Designing a minibinder against a death-on-curing family toxin

An aspartate sits in a loop of the target, beside a stretch of helical surface rich in hydrophobic side chains, so that a charged hydrogen-bond acceptor lies next to a nonpolar patch. The target is a death-on-curing family toxin from a type II toxin-antitoxin system of Verrucomicrobiota, and its partner here is an 83-residue minibinder. Every structure and every effect on binding is predicted by computer, not measured.

Target sequence: MKPTPDDCVHLTIEIVLEIHSEALKNFGGSPAIRDEGLLASAVFAPQSTFGGKSPFTDIIEVAAAYLFYLCGNHPFVDGNKRTAMAAAIVFLRLNGIETKPDSANWEKLVLDVAAGRIDRATTTARLRKLVRIG

Starting binder: KKKKKKKKEIKILSKFLEKIENENGDISDFYEFFKKTGDPKFARLFEAIIKIFSSGDFFFGFDARSIVLIMLKALVQYLKRKQ

At the start, a binder loop lays Phe58, Phe59, Phe60 and Phe62 against the target, and the backbone of Phe60 hydrogen-bonds to that aspartate, Asp102. The binder's fourth helix covers target Ile15, Ile19, Val90 and Leu94, while its third reaches Leu94 and Glu98. Each mutant is made from the best design so far and compared with it.

The first mutant has lysine in place of Tyr78 and asparagine in place of Lys82, both in the fourth helix. By the model, it is about as likely to bind as the start. Lys78 trades a hydrogen bond to target Asp7 for one to the Cys8 backbone, perhaps an even exchange, and position 82 has little contact either way. Neither substitution is kept.

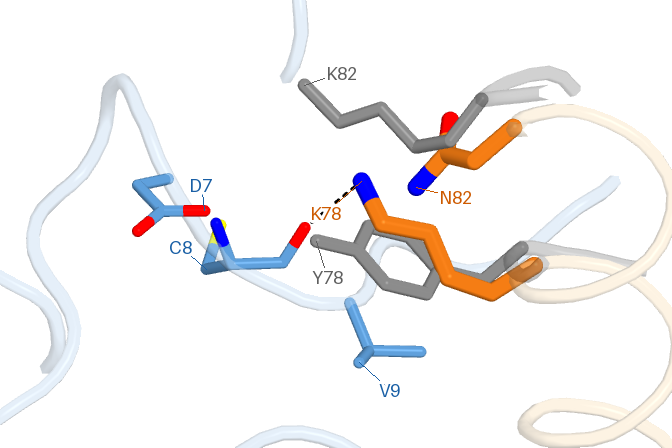
Lysine in place of Tyr78 and asparagine in place of Lys82, with old side chains gray, new ones orange, and target Asp7, Cys8 and Val9 blue. In every panel, a dashed line is a polar contact in that particular model; only those that persist from model to model count as bonds in the text.

Lysine in place of Pro40, with isoleucine in place of both Phe59 and Gln77, also leaves predicted binding about level. Position 40 lies off the interface, and Ile59 only grazes target Ile89 and Arg93. Ile77 still rests on target Ile15 but cannot hydrogen-bond to Thr12 and Glu14. The starting design stands.

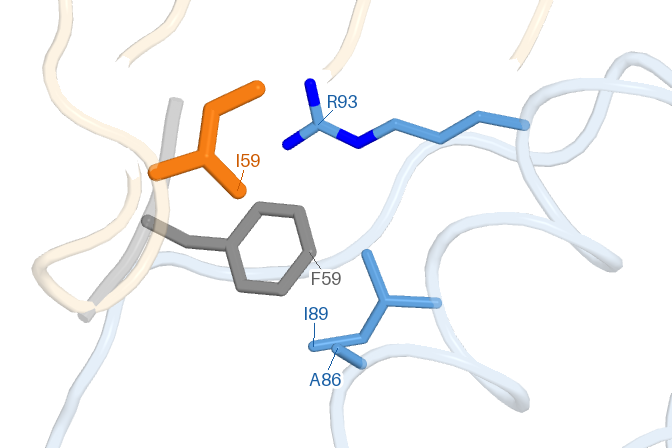
Isoleucine in place of Phe59, beside target Ala86, Ile89 and Arg93.

With leucine in place of Lys41 and glutamine in place of Phe59, the model finds binding more likely. Leu41 gives the third helix a contact with target Pro3. Gln59 stays against target Ile89 and adds hydrogen bonds to Thr99, Asp102 and the Lys100 backbone. An amide plausibly suits this polar border better than a phenyl ring, though either substitution could be responsible. Both are carried forward.

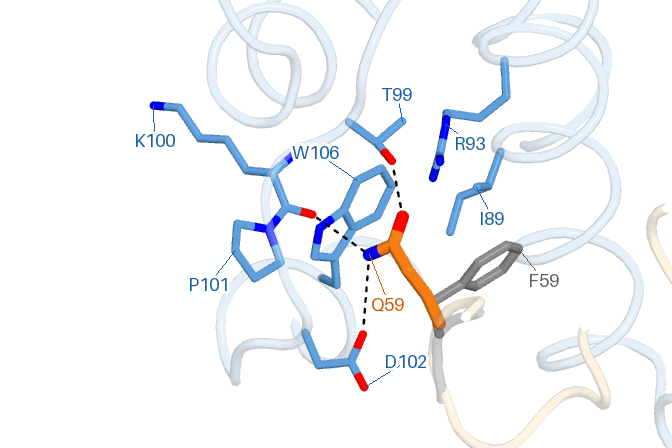
Glutamine in place of Phe59, among target Ile89, Thr99, Lys100 and Asp102.

Serine in place of Asp63 and asparagine in place of Ala74 make binding less likely in the model, and are dropped. Loop position 63 remains marginal. Asn74 bonds to the backbone of target His10 but sits among Leu11, Ile15 and Leu94, where burying an amide may cost more than the bond repays.

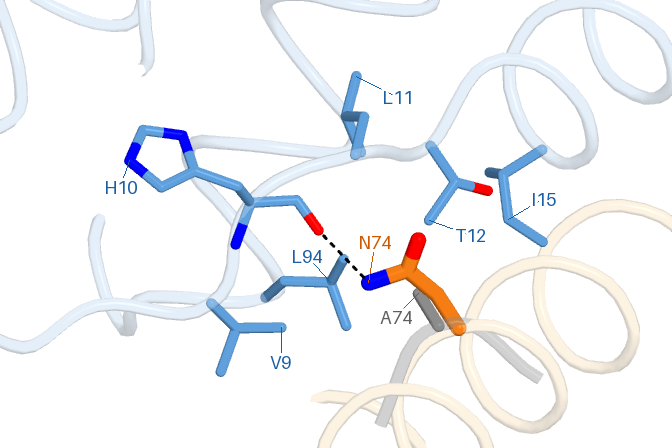
Asparagine in place of Ala74, near target His10, Leu11, Ile15 and Leu94.

A mutant with lysine in place of Phe58 and leucine in place of Phe62 is less likely to bind, by the model, and is set aside. Lys58 gives up the ring's contacts with target Ile89 and Val90. Leu62 keeps target Glu22 and Ala86 but no longer reaches Ala23 or Arg82. Thinner packing may explain the result, though the two effects cannot be separated.

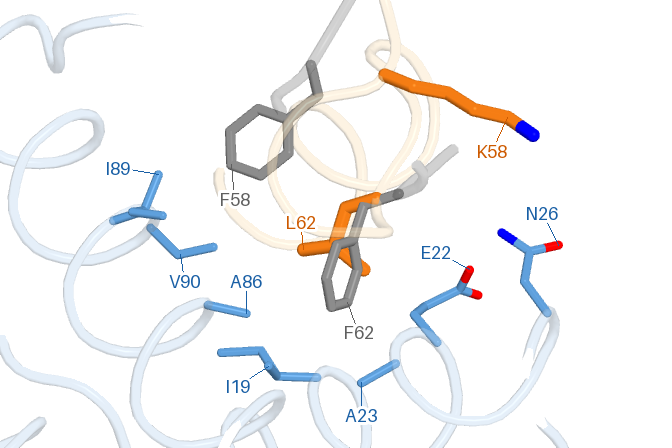
Leucine in place of Phe62 and lysine in place of Phe58, with target Glu22, Ala23, Ala86 and Ile89.

Isoleucine in place of Gln77 and phenylalanine in place of Tyr78 make no clear difference to predicted binding. Hydrogen bonds to target Asp7, Thr12 and Glu14 disappear, while packing against Cys8, Val9 and Ile15 survives. Those bonds may add little because water can replace them. The best design so far is unchanged.

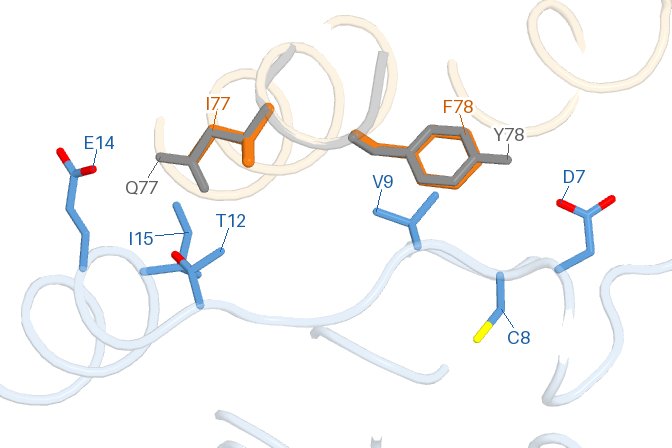
Isoleucine in place of Gln77 and phenylalanine in place of Tyr78, facing target Asp7, Val9, Thr12 and Ile15.

Tyrosine in place of Arg44, together with methionine in place of Phe58, lowers the modelled likelihood of binding. In the third helix, Tyr44 lies against target Lys2, Pro3 and Gly96 but lacks arginine's hydrogen bond to the Met1 backbone. Met58 only skims the target. Either loss may matter, and neither substitution stays.

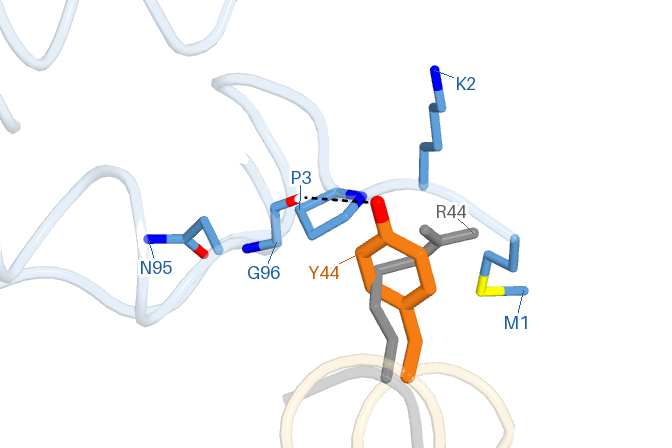
Tyrosine in place of Arg44, beside target Met1, Lys2, Pro3 and Gly96.

Given tyrosine in place of Phe62 and leucine in place of Ile70, the model judges binding less likely. Tyr62 bonds to the backbone of target Ile19 but leaves Arg82, while Leu70 exchanges target Ile15 for Val90. The third helix also loses contacts, suggesting that the binder sits differently. The pair is discarded.

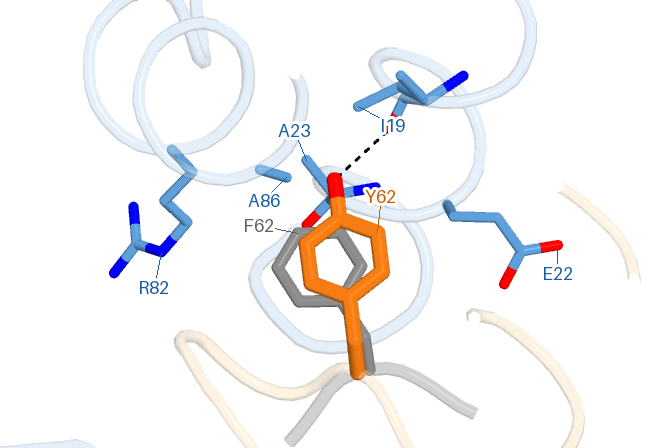
Tyrosine in place of Phe62, among target Ile19, Glu22, Ala23, Arg82 and Ala86.

Lysine in place of Phe58 and alanine in place of Phe60 give a mutant that is more likely to bind, by the model. Aromatic packing on target Ile89, Val90 and Trp106 is lost, but Ala60 fits against Met85 and Ala86 and keeps its backbone bonds to Arg82 and Asp102. The backbones of binder Lys58 and Gly61 now bond to Asp102 as well, so a slimmer loop may settle closer. Lys58 also appeared in an unfavorable pair, which suggests that its company matters. Both substitutions are kept.

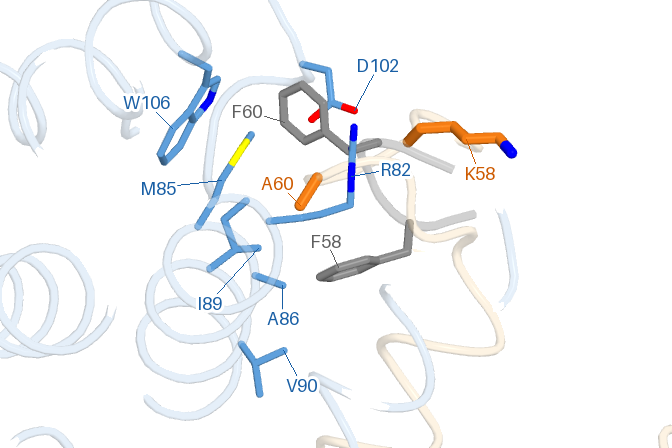
Alanine in place of Phe60 and lysine in place of Phe58, with target Arg82, Met85, Ile89 and Asp102.

Isoleucine in place of Lys51, leucine in place of Ile52 and valine in place of Leu75 together raise the predicted likelihood of binding. In the third helix, Ile51 replaces a salt bridge to target Glu98 with packing, and Leu52 lies on Arg93 as its predecessor did. Val75 is peripheral. Binder Gln59 gains a hydrogen bond to target Arg93, and binder Ala74 meets target Leu94, hinting at a better overall fit. All three enter the best design so far, with the credit unresolved.

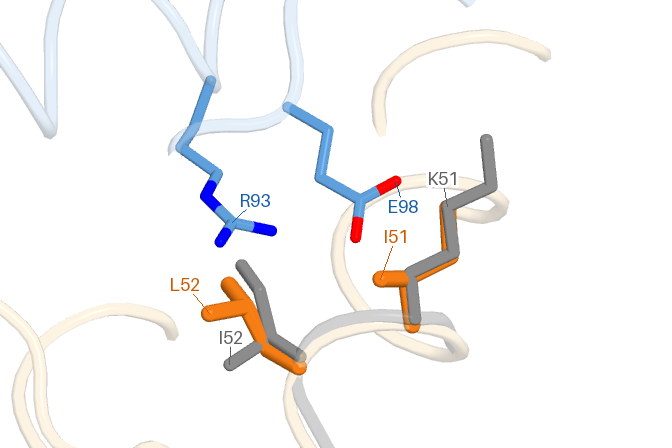
Isoleucine in place of Lys51 and leucine in place of Ile52, against target Arg93 and Glu98.

With valine in place of Leu52, arginine in place of Asp57 and leucine in place of Phe62, modelled binding becomes less likely. Val52 still meets target Arg93, but Arg57 only brushes Pro101 and Leu62 loses Ile19. The binder loop also gives up backbone bonds to target Arg82 and Asp102, so it may be less well seated. None is retained.

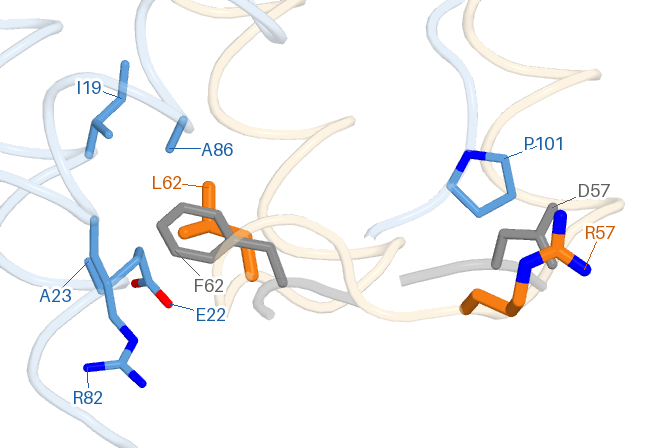
Leucine in place of Phe62 and arginine in place of Asp57, with target Ile19, Ala23, Ala86 and Pro101.

Serine in place of Leu45 and valine in place of Leu52 leave the design far less likely to bind, by the model, and are dropped. Ser45 gains a bond to the backbone of target Leu94, and Val52 keeps Arg93, so the direct contacts do not explain the fall. Smaller side chains in the third helix may support the binder loop poorly, since it loses contacts with target Lys100, Pro101 and Asp102.

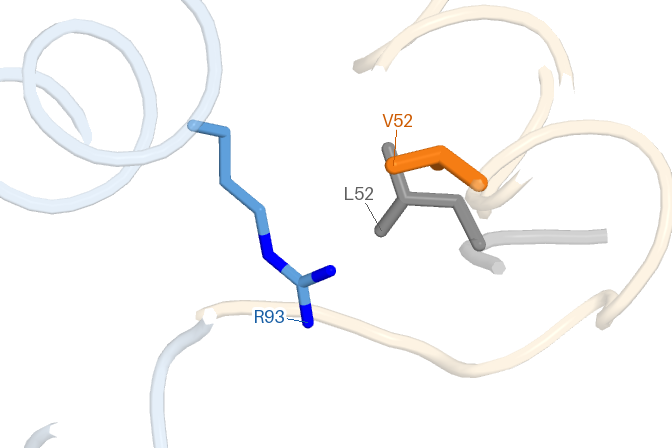
Valine in place of Leu52, next to target Arg93.

When valine in place of Leu52 comes with histidine in place of Lys73, the model again finds binding far less likely. His73 turns a salt bridge with target Glu18 into a hydrogen bond, and the binder loop loses bonds to target Lys100 and Asp102. Valine is a recurring suspect, although it is never tested alone. The best design so far stands.

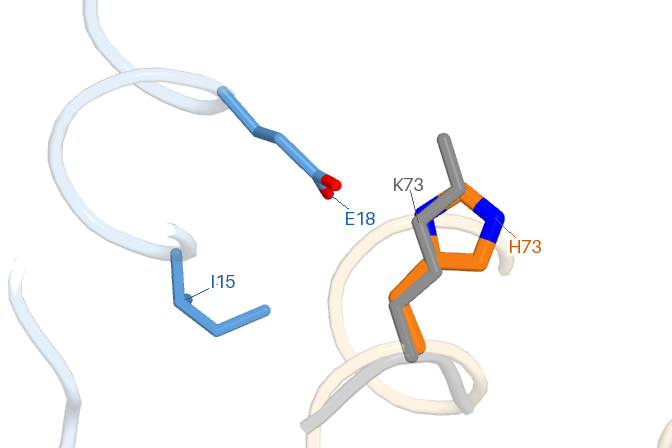
Histidine in place of Lys73, near target Ile15 and Glu18.

Arginine in place of both Asp57 and Leu69 leaves the design about as likely to bind, by the model. In the fourth helix, Arg69 forms new salt bridges with target Glu18 and Glu22 but approaches Lys25. Arg57 stays on target Pro101, close to Arg132. Repulsion between like charges may offset the attraction, and neither substitution is adopted.

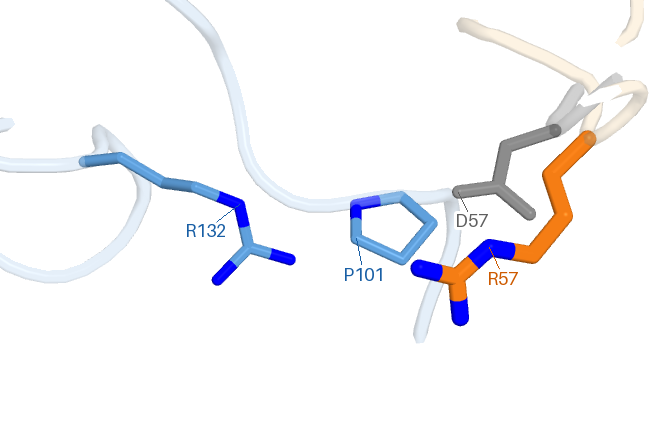
Arginine in place of Asp57, with target Pro101 and Arg132.

Phenylalanine in place of Asp57 and valine in place of Phe62 sharply reduce the predicted likelihood of binding. Phe57 makes only glancing contacts where aspartate rested on target Pro101. Val62 loses target Ile19 and Ala86, probably because it is too short to span the space the ring filled. Both are discarded.

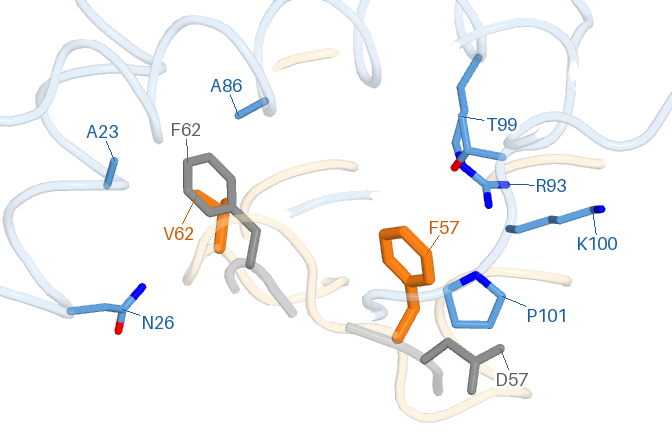
Valine in place of Phe62 and phenylalanine in place of Asp57, near target Ala23, Ala86, Arg93 and Pro101.

A mutant carrying lysine in place of Ser14, arginine in place of Asp57 and serine in place of Asp63 shows little change in modelled binding and is not kept. Positions 14 and 63 make no lasting target contact, and Arg57 preserves the packing on target Pro101. The backbone bond between binder Lys58 and target Asp102 disappears, so that bond alone seems dispensable.

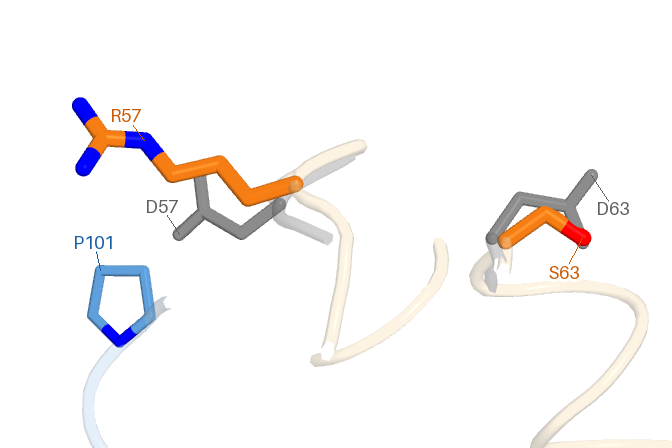
Arginine in place of Asp57 and serine in place of Asp63, with target Pro101.

With methionine in place of Gln59 and tyrosine in place of Ala60, binding is far less likely, by the model. Met59 forfeits hydrogen bonds to target Arg93, Thr99 and Lys100. Tyr60 takes over the latter two partners and packs widely, but loses the backbone bonds to target Arg82 and Asp102. Its bulk may displace the loop, and the pair is set aside.

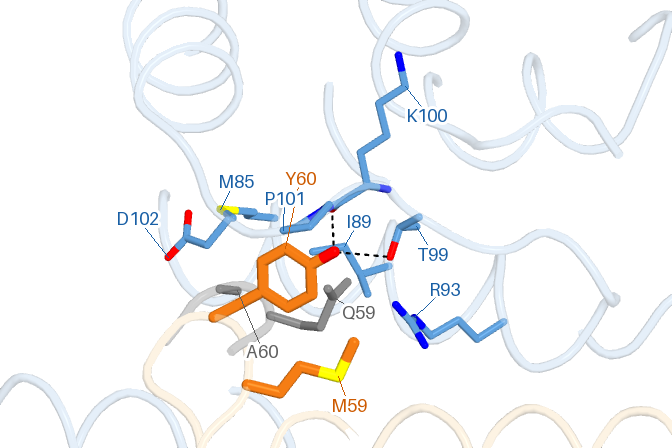
Tyrosine in place of Ala60 and methionine in place of Gln59, among target Met85, Arg93, Thr99 and Asp102.

Tyrosine in place of Phe62 and threonine in place of Ile70 make the design far less likely to bind in the model. Tyr62 loses target Ile19 and Glu22, perhaps because its hydroxyl shifts the ring. Thr70 still meets target Ile19 and Val90 but offers them a smaller, more polar surface. Neither is kept.

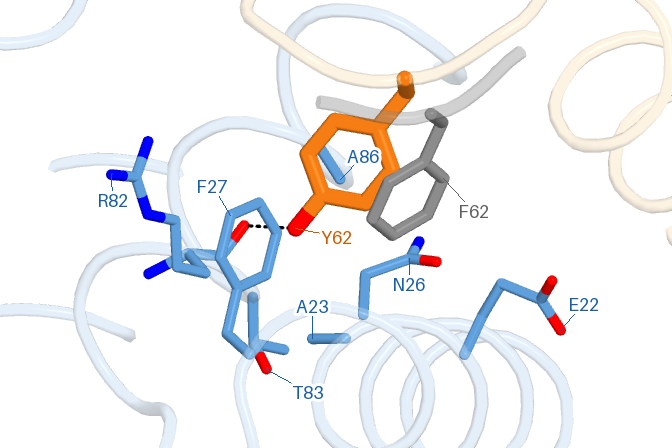
Tyrosine in place of Phe62, beside target Glu22, Ala23, Arg82 and Ala86.

The best design overall therefore carries Leu41, Ile51, Leu52, Lys58, Gln59, Ala60 and Val75. By the model it is far more likely to bind than the start, and its interface is predicted with confidence.

Final binder: KKKKKKKKEIKILSKFLEKIENENGDISDFYEFFKKTGDPLFARLFEAIIILFSSGDKQAGFDARSIVLIMLKAVVQYLKRKQ

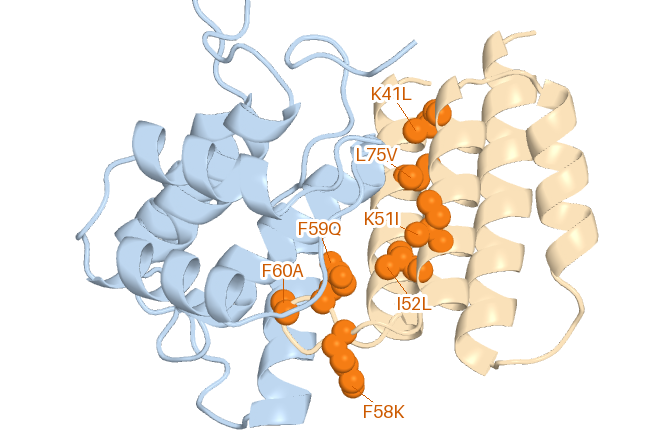
The final complex, with the target pale blue, the binder pale orange and side chains that differ from the start as orange spheres.

The predictions favor a binder loop that offers its backbone to target Arg82 and Asp102, with a hydrogen-bonding side chain at position 59, a small one at 60, and phenylalanine at 62 among target Ile19, Ala23 and Ala86. They favor nonpolar helical faces beside that loop: binder Ile51 and Leu52 against target Glu98 and Arg93, and binder Ile70, Met71 and Ala74 over the patch formed by target Ile15, Ile19, Val90 and Leu94. At the rim, binder Arg44 and Lys73 pair with the target's Met1 backbone and Glu18, while positions 77 and 78 tolerate change.

Because the substitutions come in groups, the cautions are inferences. The predictions disfavor leucine, valine or tyrosine at binder position 62, valine at 52, polar residues at 70 or 74, and a bulky residue at 60 combined with a nonpolar one at 59. They show no clear reward for added salt bridges that also bring like charges together.